The chemical problem at this site was that opposite charges sat side by side, mixed with exposed tryptophans and polar side chains on a mostly helical surface. A binder had to cover the greasy patches and pair with one charge without being repelled by its neighbor. The target was ribosome modulation factor from Saccharophagus degradans, and the binder was an antibody Fv.

Target sequence: MKRQKRDHTSRAFTRGYQAGVEGRSRSLCPHSTGEIKQSWLTGWREGREDHWNGFNTLAQVQRISNIS

Starting Fv: VH: EVQLVESGGGLVQPGGSLRLSCAASGFTFSDEDMNWVRQAPGKGLEWVGEIRNKWSRATTHYAESVKGRFTISRDDSKNSLYLQMNSLKTEDTAVYYCAREALFYDDDDGSDDSLFPWGQGTTVTVSS VL: DIVMTQTPLSLSVTPGQPASISCKSSQSDWPDVIEMFLNWVLQKPGQSPQRLIYEAPKRSSGVPDRFSGSGSGTDFTLKISRVEAEDVGVYYCMQSLRKLTFGQGTKLEIK

Structure prediction before any mutation:
């Protein structure tokens, strides 16, 4: 239960981050409510900002690793 | 039901220090990015800084006008947001608001958009 | 950084007449992103700011339908179909994606 929930929100963050850094729309979030949606949207916002700041692929990978 | 209550404002001399607090209730505080916003007398709203939620590991960002002098922190176990203000200047005189900004708005299940309420603010006056 | 530019900065309106406020974002690369985080906030005299509009056209709960938001890309508009005395205050457009960024404010007065 606890490990499975953490894995879901961590994966949601990572998927959101990838969408954000690739310039994809927030509307692609597959989650409708709850903590998992918040996690995805948080990742997405981080990815958008890294895209605007010009972060390279290596820095983006390190950021995902540090969160998971 | 969502509430944000700022406190800690007061009168202080230039060069002084002051610590503001914001007590939050009615939502999961650790899930949210929190912001400080100020309004100088007769002026518009100005962003001061943010502290991000637990998935962003509480990283902080500041307006250039306060960088190096102000520090934002949070205590998720107490649902509290803080602003430490050092080396205060007269241009820091303002009403200070803490603000929550959600990454999405849920209006399908009776959720209240007032999940983005602003508190009443706390007044900081910096003068000699 | 994103700059939000409002026009007009001041507006004097006879009760019952319409009002319109424009907000333009300096960010054009991802216009659908700005739209998703575009808000209109009202600060009535002596009060804290309150959100009227979010995600560009959506009204916050309890906001009368005489308030409407519109626009896309970088150009957004708040309209009040019939201004009432209680509508006085300062209206801000605000984007909340990257650092909360406010327009200069538009002061609405009744004449």
């Amino acid at each position: 239960m606890k490990r499975q929930k953490r894995d879901h929100t961590s994966r949601a963050f990572t998927r959101g981050y990838q969408a954000g850094v690739e310039g994809r729309s927030r509307s692609l979030c597959p989650h409708s409510t709850g903590e998992i949606k918040q996690s995805w949207l948080t990742g997405w916002r981080e990815g958008r900002e890294d895209h605007w700041n010009g972060f390279n692929t290596l820095a983006q990978v390190q950021r995902i690793s540090n969160i998971s | 039901e969502v509430q944000l209550v700022e406190s800690g404002g007061g009168l202080v001399q230039p060069g002084g220090s002051l610590r503001l607090s914001c007590a939050a209730s009615g939502f999961t505080f650790s899930d949210e990015d929190m912001n400080w916003v100020r309004q100088a007398p007769g002026k518009g709203l100005e962003w001061v800084g943010e502290i991000r939620n637990k998935w962003s590991r509480a990283t902080t960002h500041y307006a250039e006008s306060v960088k190096g002098r102000f520090t934002i922190s949070r205590d998720d176990s107490k649902n509290s947001l803080y602003l430490q203000m050092n080396s205060l200047k007269t241009e820091d005189t303002a009403v200070y608001y803490c603000a929550r900004e959600a990454l999405f708005y849920d209006d399908d299940d009776g959720s209240d958009d007032s999940l983005f309420p602003w508190g009443q603010g706390t007044t900081v006056t910096v003068s000699s | 950084d994103i700059v939000m530019t409002q026009t007009p900065l001041s507006l004097s309106v006879t009760p019952g007449q319409p009002a319109s406020i424009s907000c333009k974002s300096s960010q054009s690369d991802w216009p659908d992103v700005i739209e998703m985080f575009l808000n209109w906030v009202l600060q009535k005299p002596g009060q804290s700011p309150q959100r009227l509009i979010y995600e560009a056209p959506k009204r916050s709960s309890g906001v009368p339908d005489r308030f409407s938001g519109s626009g896309s890309g970088t150009d957004f508009t708040l309209k009040i179909s019939r201004v009432e005395a209680e509508d006085v205050g300062v209206y801000y457009c605000m984007q909340s994606l990257r650092k909360l960024t406010f327009g200069q404010g538009t002061k609405l007065e009744i004449k």

Every structure and outcome here was computed, and none was measured. Binder residues are marked HC (heavy chain) or LC (light chain), and unmarked residues belong to the target. Numbering runs sequentially along each chain rather than following an antibody scheme.

At the start, the heavy chain covered the helical stretch from Glu35 to Glu49, while the light chain lay against Arg26, Trp44, Arg48 and Trp52. Each mutant was built on and compared with the parent sequence, meaning the best design up to that point.

## Mutant 1

HC L103V/LC W30T/LC M36S was about as likely to bind as the parent sequence, by the model, and was not kept. In a shifted pose, HC Val103 still touched Leu41 and Thr42 but lost Arg45 and the backbone hydrogen bond to Arg26. LC Thr30 held Trp52 while releasing Arg48, and LC Ser36 hydrogen-bonded to Arg26. New hydrogen bonds elsewhere may have offset the smaller side chains.

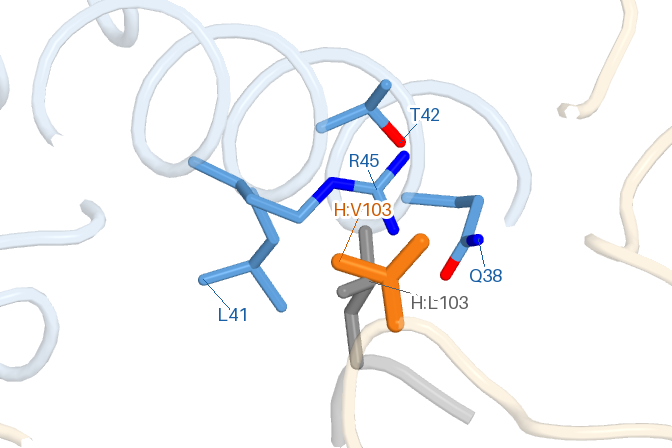
HC L103V is shown with Gln38, Leu41, Thr42 and Arg45, with the old side chain gray, the new one orange and target residues blue. Here and below, any dashes link polar atoms that lie close in one sampled model; some don't hold up in repeat predictions, and the text doesn't count them.

## Mutant 2

With LC W30S/LC M36S/LC L97V, the predicted likelihood of binding hardly moved, so the parent sequence stayed. LC Ser30 lost Arg48 but hydrogen-bonded to Trp52, and LC Val97 retained only Trp52. LC Ser36 preserved the backbone bond to Arg26, which needs no particular side chain. Bulk at these positions seemed dispensable.

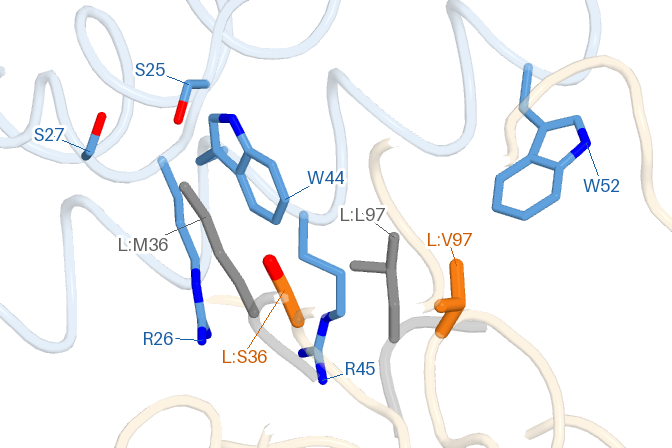
LC L97V/LC M36S is shown with Arg26, Trp44, Arg45 and Trp52.

## Mutant 3

HC L103A/LC V33D made no real difference to the modelled chance of binding and was dropped. The pose shifted, HC Ala103 gave up leucine's contacts with Leu41, Thr42 and Arg45, and HC Phe104 lost its packing too. LC Asp33 traded valine's contact with Trp44 for a salt bridge to Arg48, possibly in compensation.

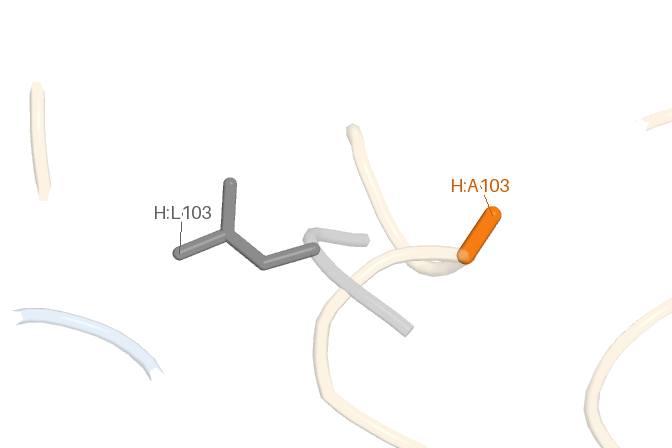
HC L103A is shown with the old binder laid onto the new pose.

## Mutant 4

The model found HC R52N/LC L97E/LC K99E roughly as likely to bind as the parent sequence, which remained in place. The pose, however, was different. HC Arg52 had formed salt bridges with Glu46 and Glu49, whereas the asparagine sat at Ser25 and Ser27. LC Glu97 left the tryptophans to pair with Lys37, and LC Glu99 found no stable partner.

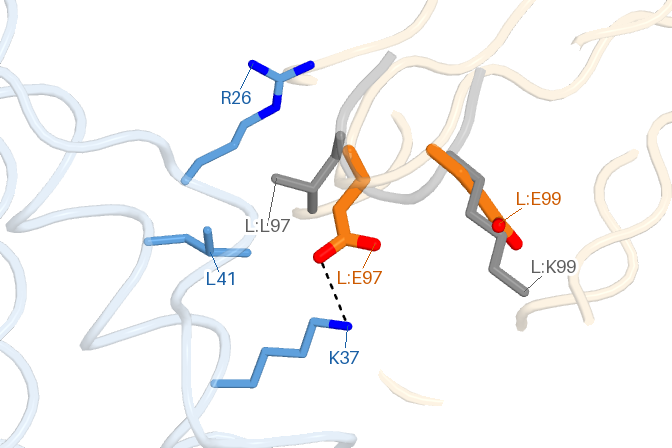
LC L97E/LC K99E is shown with Arg26, Lys37 and Leu41, the old binder overlaid on the new pose.

## Mutant 5

HC R52H/HC F104S was less likely to bind, by the model, and was discarded. No reliable pose emerged. Histidine, short and mostly neutral, would probably replace arginine's salt bridges poorly, while serine removed the ring that had covered Lys37, Gln38 and Leu41. Either change could have been responsible.

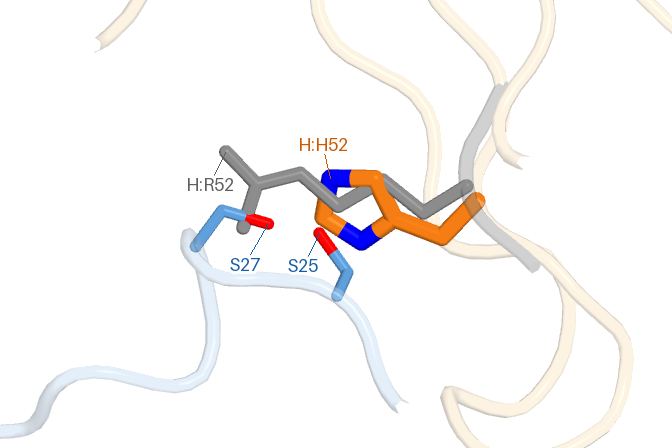
HC R52H is shown with Ser25 and Ser27, the old binder overlaid on the new pose.

## Mutant 6

HC R52K/HC R57L lowered the predicted likelihood of binding and was set aside. The Fv could not be placed with confidence. Lysine kept the charge facing Glu46 and Glu49 but lacked arginine's branched hydrogen-bonding group, and leucine could not reproduce the bond from HC Arg57 to the Asn66 backbone.

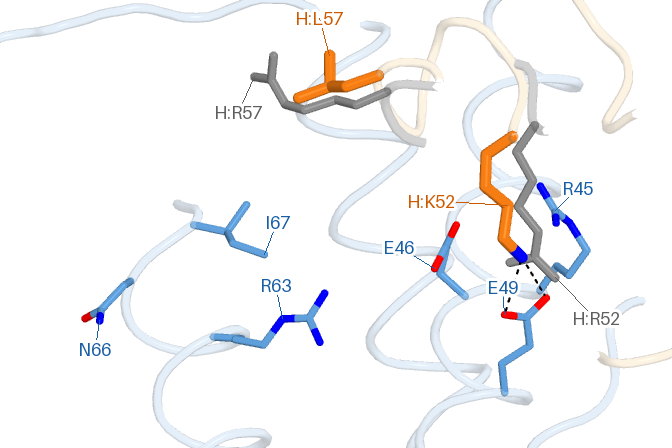
HC R52K/HC R57L is shown with Arg45, Glu46, Glu49 and Asn66.

## Mutant 7

For HC R52K/LC Q27V, the model judged binding less likely, and the parent sequence stood. The pose was again uncertain. Since LC Gln27 had only grazed Trp52, suspicion fell on the lysine shared with mutant 6. Positive charge alone may not have been enough, although that change was never isolated.

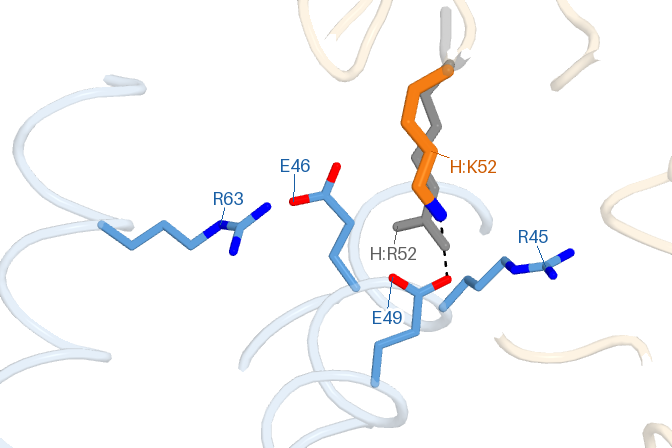
HC R52K is shown with Arg45, Glu46, Glu49 and Arg63.

## Mutant 8

HC R52H/HC F104E/LC L97W came out less likely to bind in the model and went no further. Without a trustworthy pose, the cause stayed open. The changes removed the arginine serving both glutamates, put a charge where a ring had met Leu41, and added bulk beside Trp44 and Trp52.

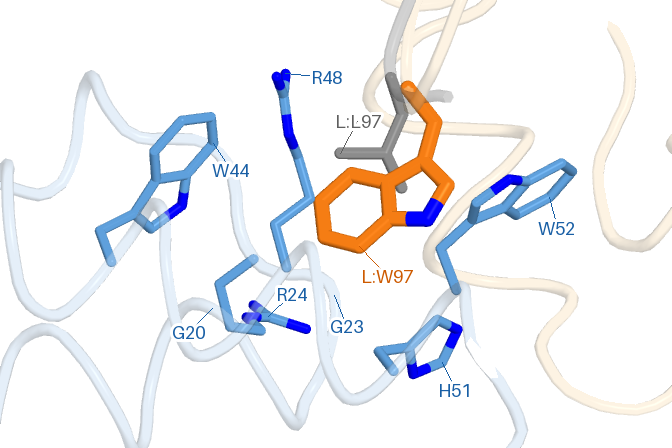
LC L97W is shown with Trp44, Arg48, His51 and Trp52, the old binder overlaid on the new pose.

## Mutant 9

HC W55F/LC W30G was more likely to bind, by the model, and became the parent sequence. HC Phe55 reached the same residues as tryptophan had (Phe13, Glu35, Gln38, Ser39 and Thr42), so the smaller ring appeared sufficient. LC Gly30 surrendered the packing against Arg48 and Trp52, while HC Arg52 settled against Arg45. Glycine may have let CDR-L1 relax, but the contacts did not clearly explain the gain.

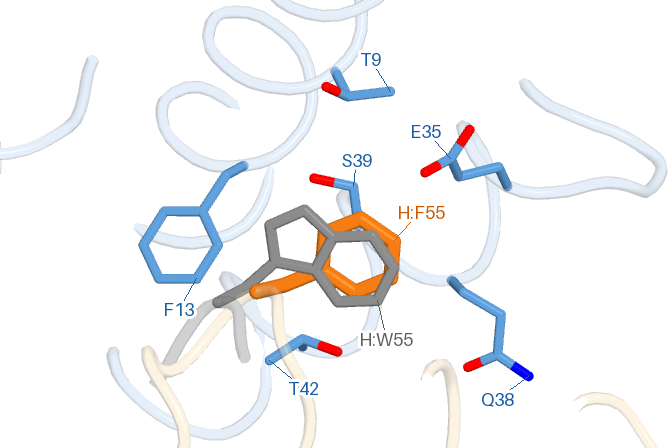
HC W55F is shown with Phe13, Glu35, Gln38, Ser39 and Thr42.

## Mutant 10

HC F104Y/LC P31D reduced the modelled chance of binding and was rejected. HC Tyr104 covered Lys37, Gln38 and Leu41 just as phenylalanine had, and LC position 31 had no lasting contact before or after. HC Phe55 lost Phe13, yet CDR-L1 gained polar bonds, including a salt bridge from LC Asp29 to Arg48. The decline had no obvious source in these contacts.

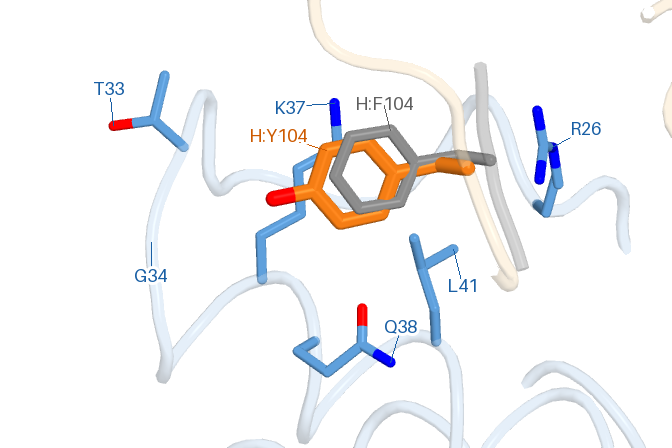
HC F104Y is shown with Lys37, Gln38 and Leu41.

## Mutant 11

HC D31Y/HC S56A made binding slightly more likely in the model, and both changes were carried forward. HC Asp31 had sat near the like-charged Glu35, whereas tyrosine lay against that residue and kept contact with Gln38. HC Ala56 gave up serine's hydrogen bond to Glu46, and HC Phe55 lost Phe13. Relief of the repulsion plausibly outweighed those losses.

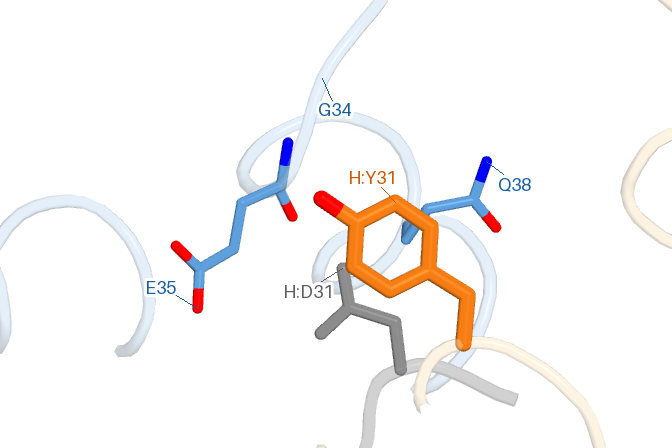
HC D31Y is shown with Gly34, Glu35 and Gln38.

## Mutant 12

The model rated HC F104Y/HC Y105L/LC D32N more likely to bind, making it the new parent sequence. HC Phe104 had by then only brushed Arg26 and Leu41, but tyrosine rested on Leu41 and Gln38 and hydrogen-bonded to the latter, suiting a partly polar patch. HC Leu105 made no persistent contact, and LC Asn32 merely skimmed Gly23. Elsewhere, LC Phe37 gained Arg48 and LC Leu97 gained Glu49. Given mutant 10, the tyrosine could not take sole credit.

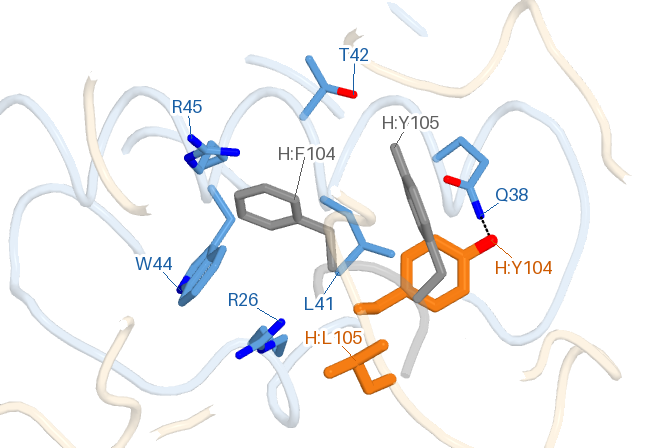
HC F104Y/HC Y105L is shown with Arg26, Gln38, Leu41 and Arg45.

## Mutant 13

LC P31D/LC S96Y left the predicted likelihood of binding about level and was not adopted. LC Asp31 exchanged proline's packing on target Phe55 for a hydrogen bond to His51. LC Tyr96 bonded to Arg45 through its backbone, but HC Asp33 lost its salt bridge to that arginine. The trades apparently cancelled.

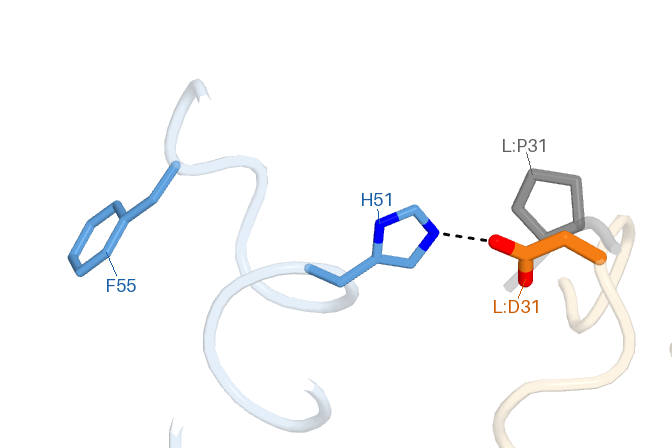
LC P31D is shown with target His51 and Phe55.

## Mutant 14

HC Y104F/LC P31D was, by the model, about equally likely to bind, so the parent sequence was retained. HC Phe104 still covered Gln38 and Leu41 without the hydrogen bond, and LC Asp31 again turned to His51. This suggested that the tyrosine hydroxyl was dispensable, unless the aspartate masked its loss.

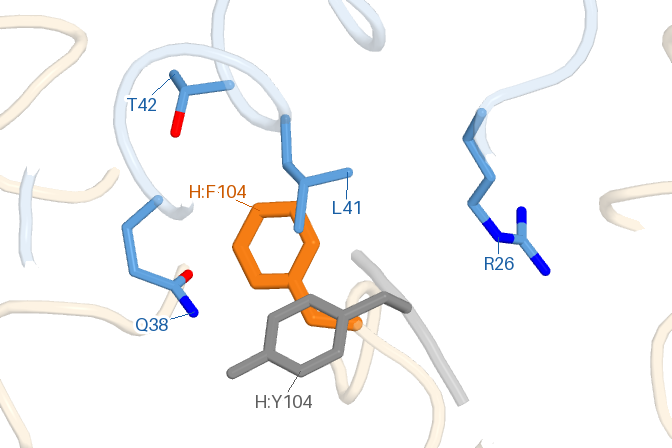
HC Y104F is shown with Arg26, Gln38, Leu41 and Thr42.

## Mutant 15

After HC A56N/LC I34L, binding was predicted to be less likely, and neither change was kept. HC Asn56 restored a hydrogen bond to Glu46 and touched Thr42, while LC Leu34 lost isoleucine's faint contacts with Gly23 and Ser25. CDR-H3 also changed partners, with HC Tyr104 leaving Gln38 and HC Leu103 losing its bond to Arg26. That may have cost more than the new contacts returned.

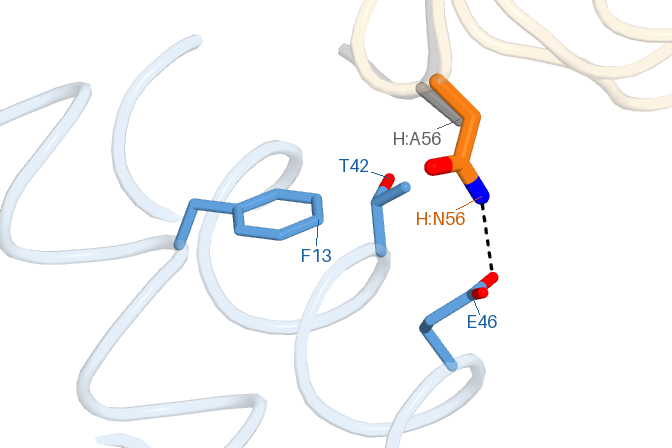
HC A56N is shown with Phe13, Thr42 and Glu46.

## Mutant 16

LC E35D/LC R98F scarcely altered the modelled likelihood of binding and was left behind. The shorter LC Asp35 lost glutamate's whole network with Ser25, Arg26 and Arg48, and LC Phe98 lost arginine's hold on target Trp52 and Asn53. A new salt bridge from HC Glu50 to Arg45 may have helped, but the tolerance was largely unexplained.

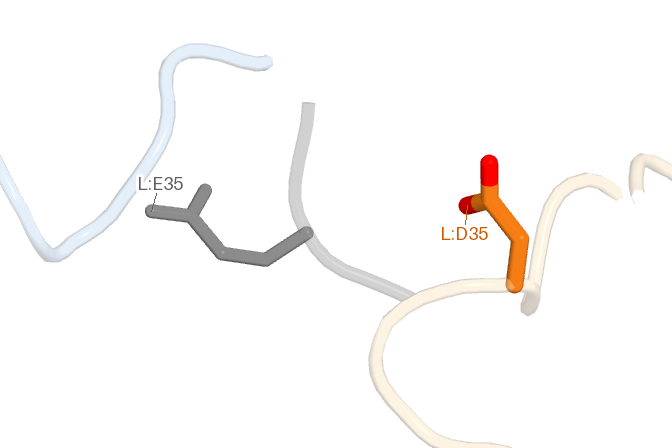
LC E35D is shown with the old binder laid onto the new pose.

## Mutant 17

LC S96D/LC R98E was far less likely to bind, by the model, and the parent sequence was unchanged. No dependable pose was found. LC Ser96 had lightly touched Arg45, and LC Arg98 had engaged target Trp52 and Asn53. Because mutant 16 tolerated losing that arginine, the likelier problem was added negative charge, perhaps repelled by Glu49.

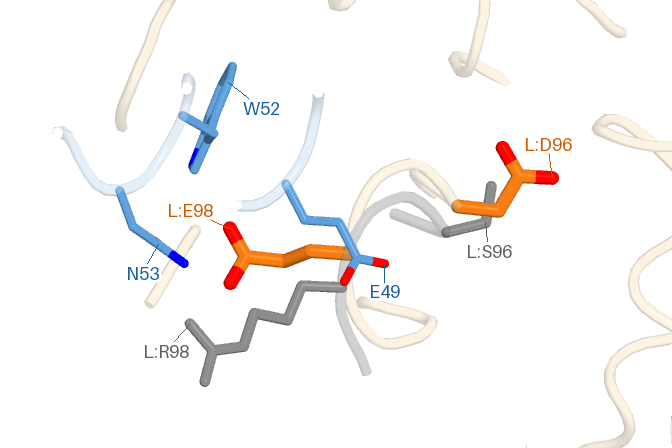
LC R98E/LC S96D is shown with target Glu49, Trp52 and Asn53.

## The resulting design

The best design overall was mutant 12: VH: EVQLVESGGGLVQPGGSLRLSCAASGFTFSYEDMNWVRQAPGKGLEWVGEIRNKFARATTHYAESVKGRFTISRDDSKNSLYLQMNSLKTEDTAVYYCAREALYLDDDDGSDDSLFPWGQGTTVTVSS VL: DIVMTQTPLSLSVTPGQPASISCKSSQSDGPNVIEMFLNWVLQKPGQSPQRLIYEAPKRSSGVPDRFSGSGSGTDFTLKISRVEAEDVGVYYCMQSLRKLTFGQGTKLEIK

It carried HC D31Y/W55F/S56A/F104Y/Y105L and LC W30G/D32N. By the model, it was far more likely to bind than the starting Fv, though confidence in its interface was only moderate.

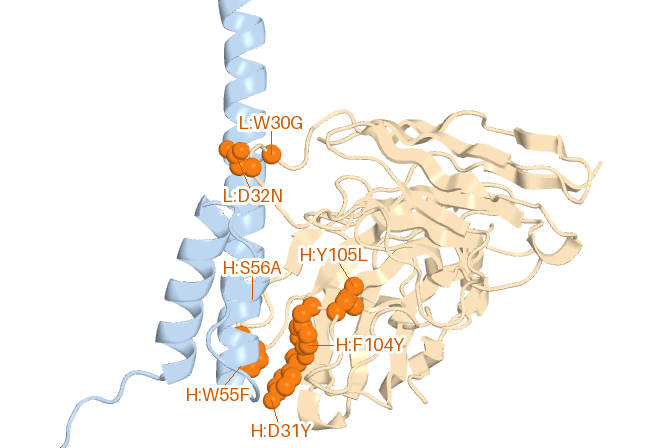
The final complex is shown with the target pale blue, the binder pale orange and side chains that differ from the start as orange spheres.

## What this target wanted from a binder

The predictions favored aromatic side chains along Glu35, Gln38, Leu41 and Thr42: tyrosine in place of an acid at HC 31, phenylalanine at HC 55, and either ring at HC 104. Around Trp44, Arg48 and Trp52, the best design used hydrophobic LC Phe37 and LC Leu97, while LC 30 could be small. Since changes always came in groups, these preferences remained inferences.

The favored interface also matched charges locally, pairing HC Arg52 with Glu49, HC Asp33 with Arg45, HC Lys54 with Glu35, HC Asp108 with Lys37, and LC Glu35 and LC Glu55 with Arg26, although LC Glu35 appeared replaceable. HC Arg52 looked most worth keeping, as every mutant with histidine or lysine there fared worse, and the one with asparagine broke even in a different pose.

The predictions argued against placing acids at both LC 96 and LC 98, and against judging a change by one new hydrogen bond, since mutants that gained such bonds often fared no better.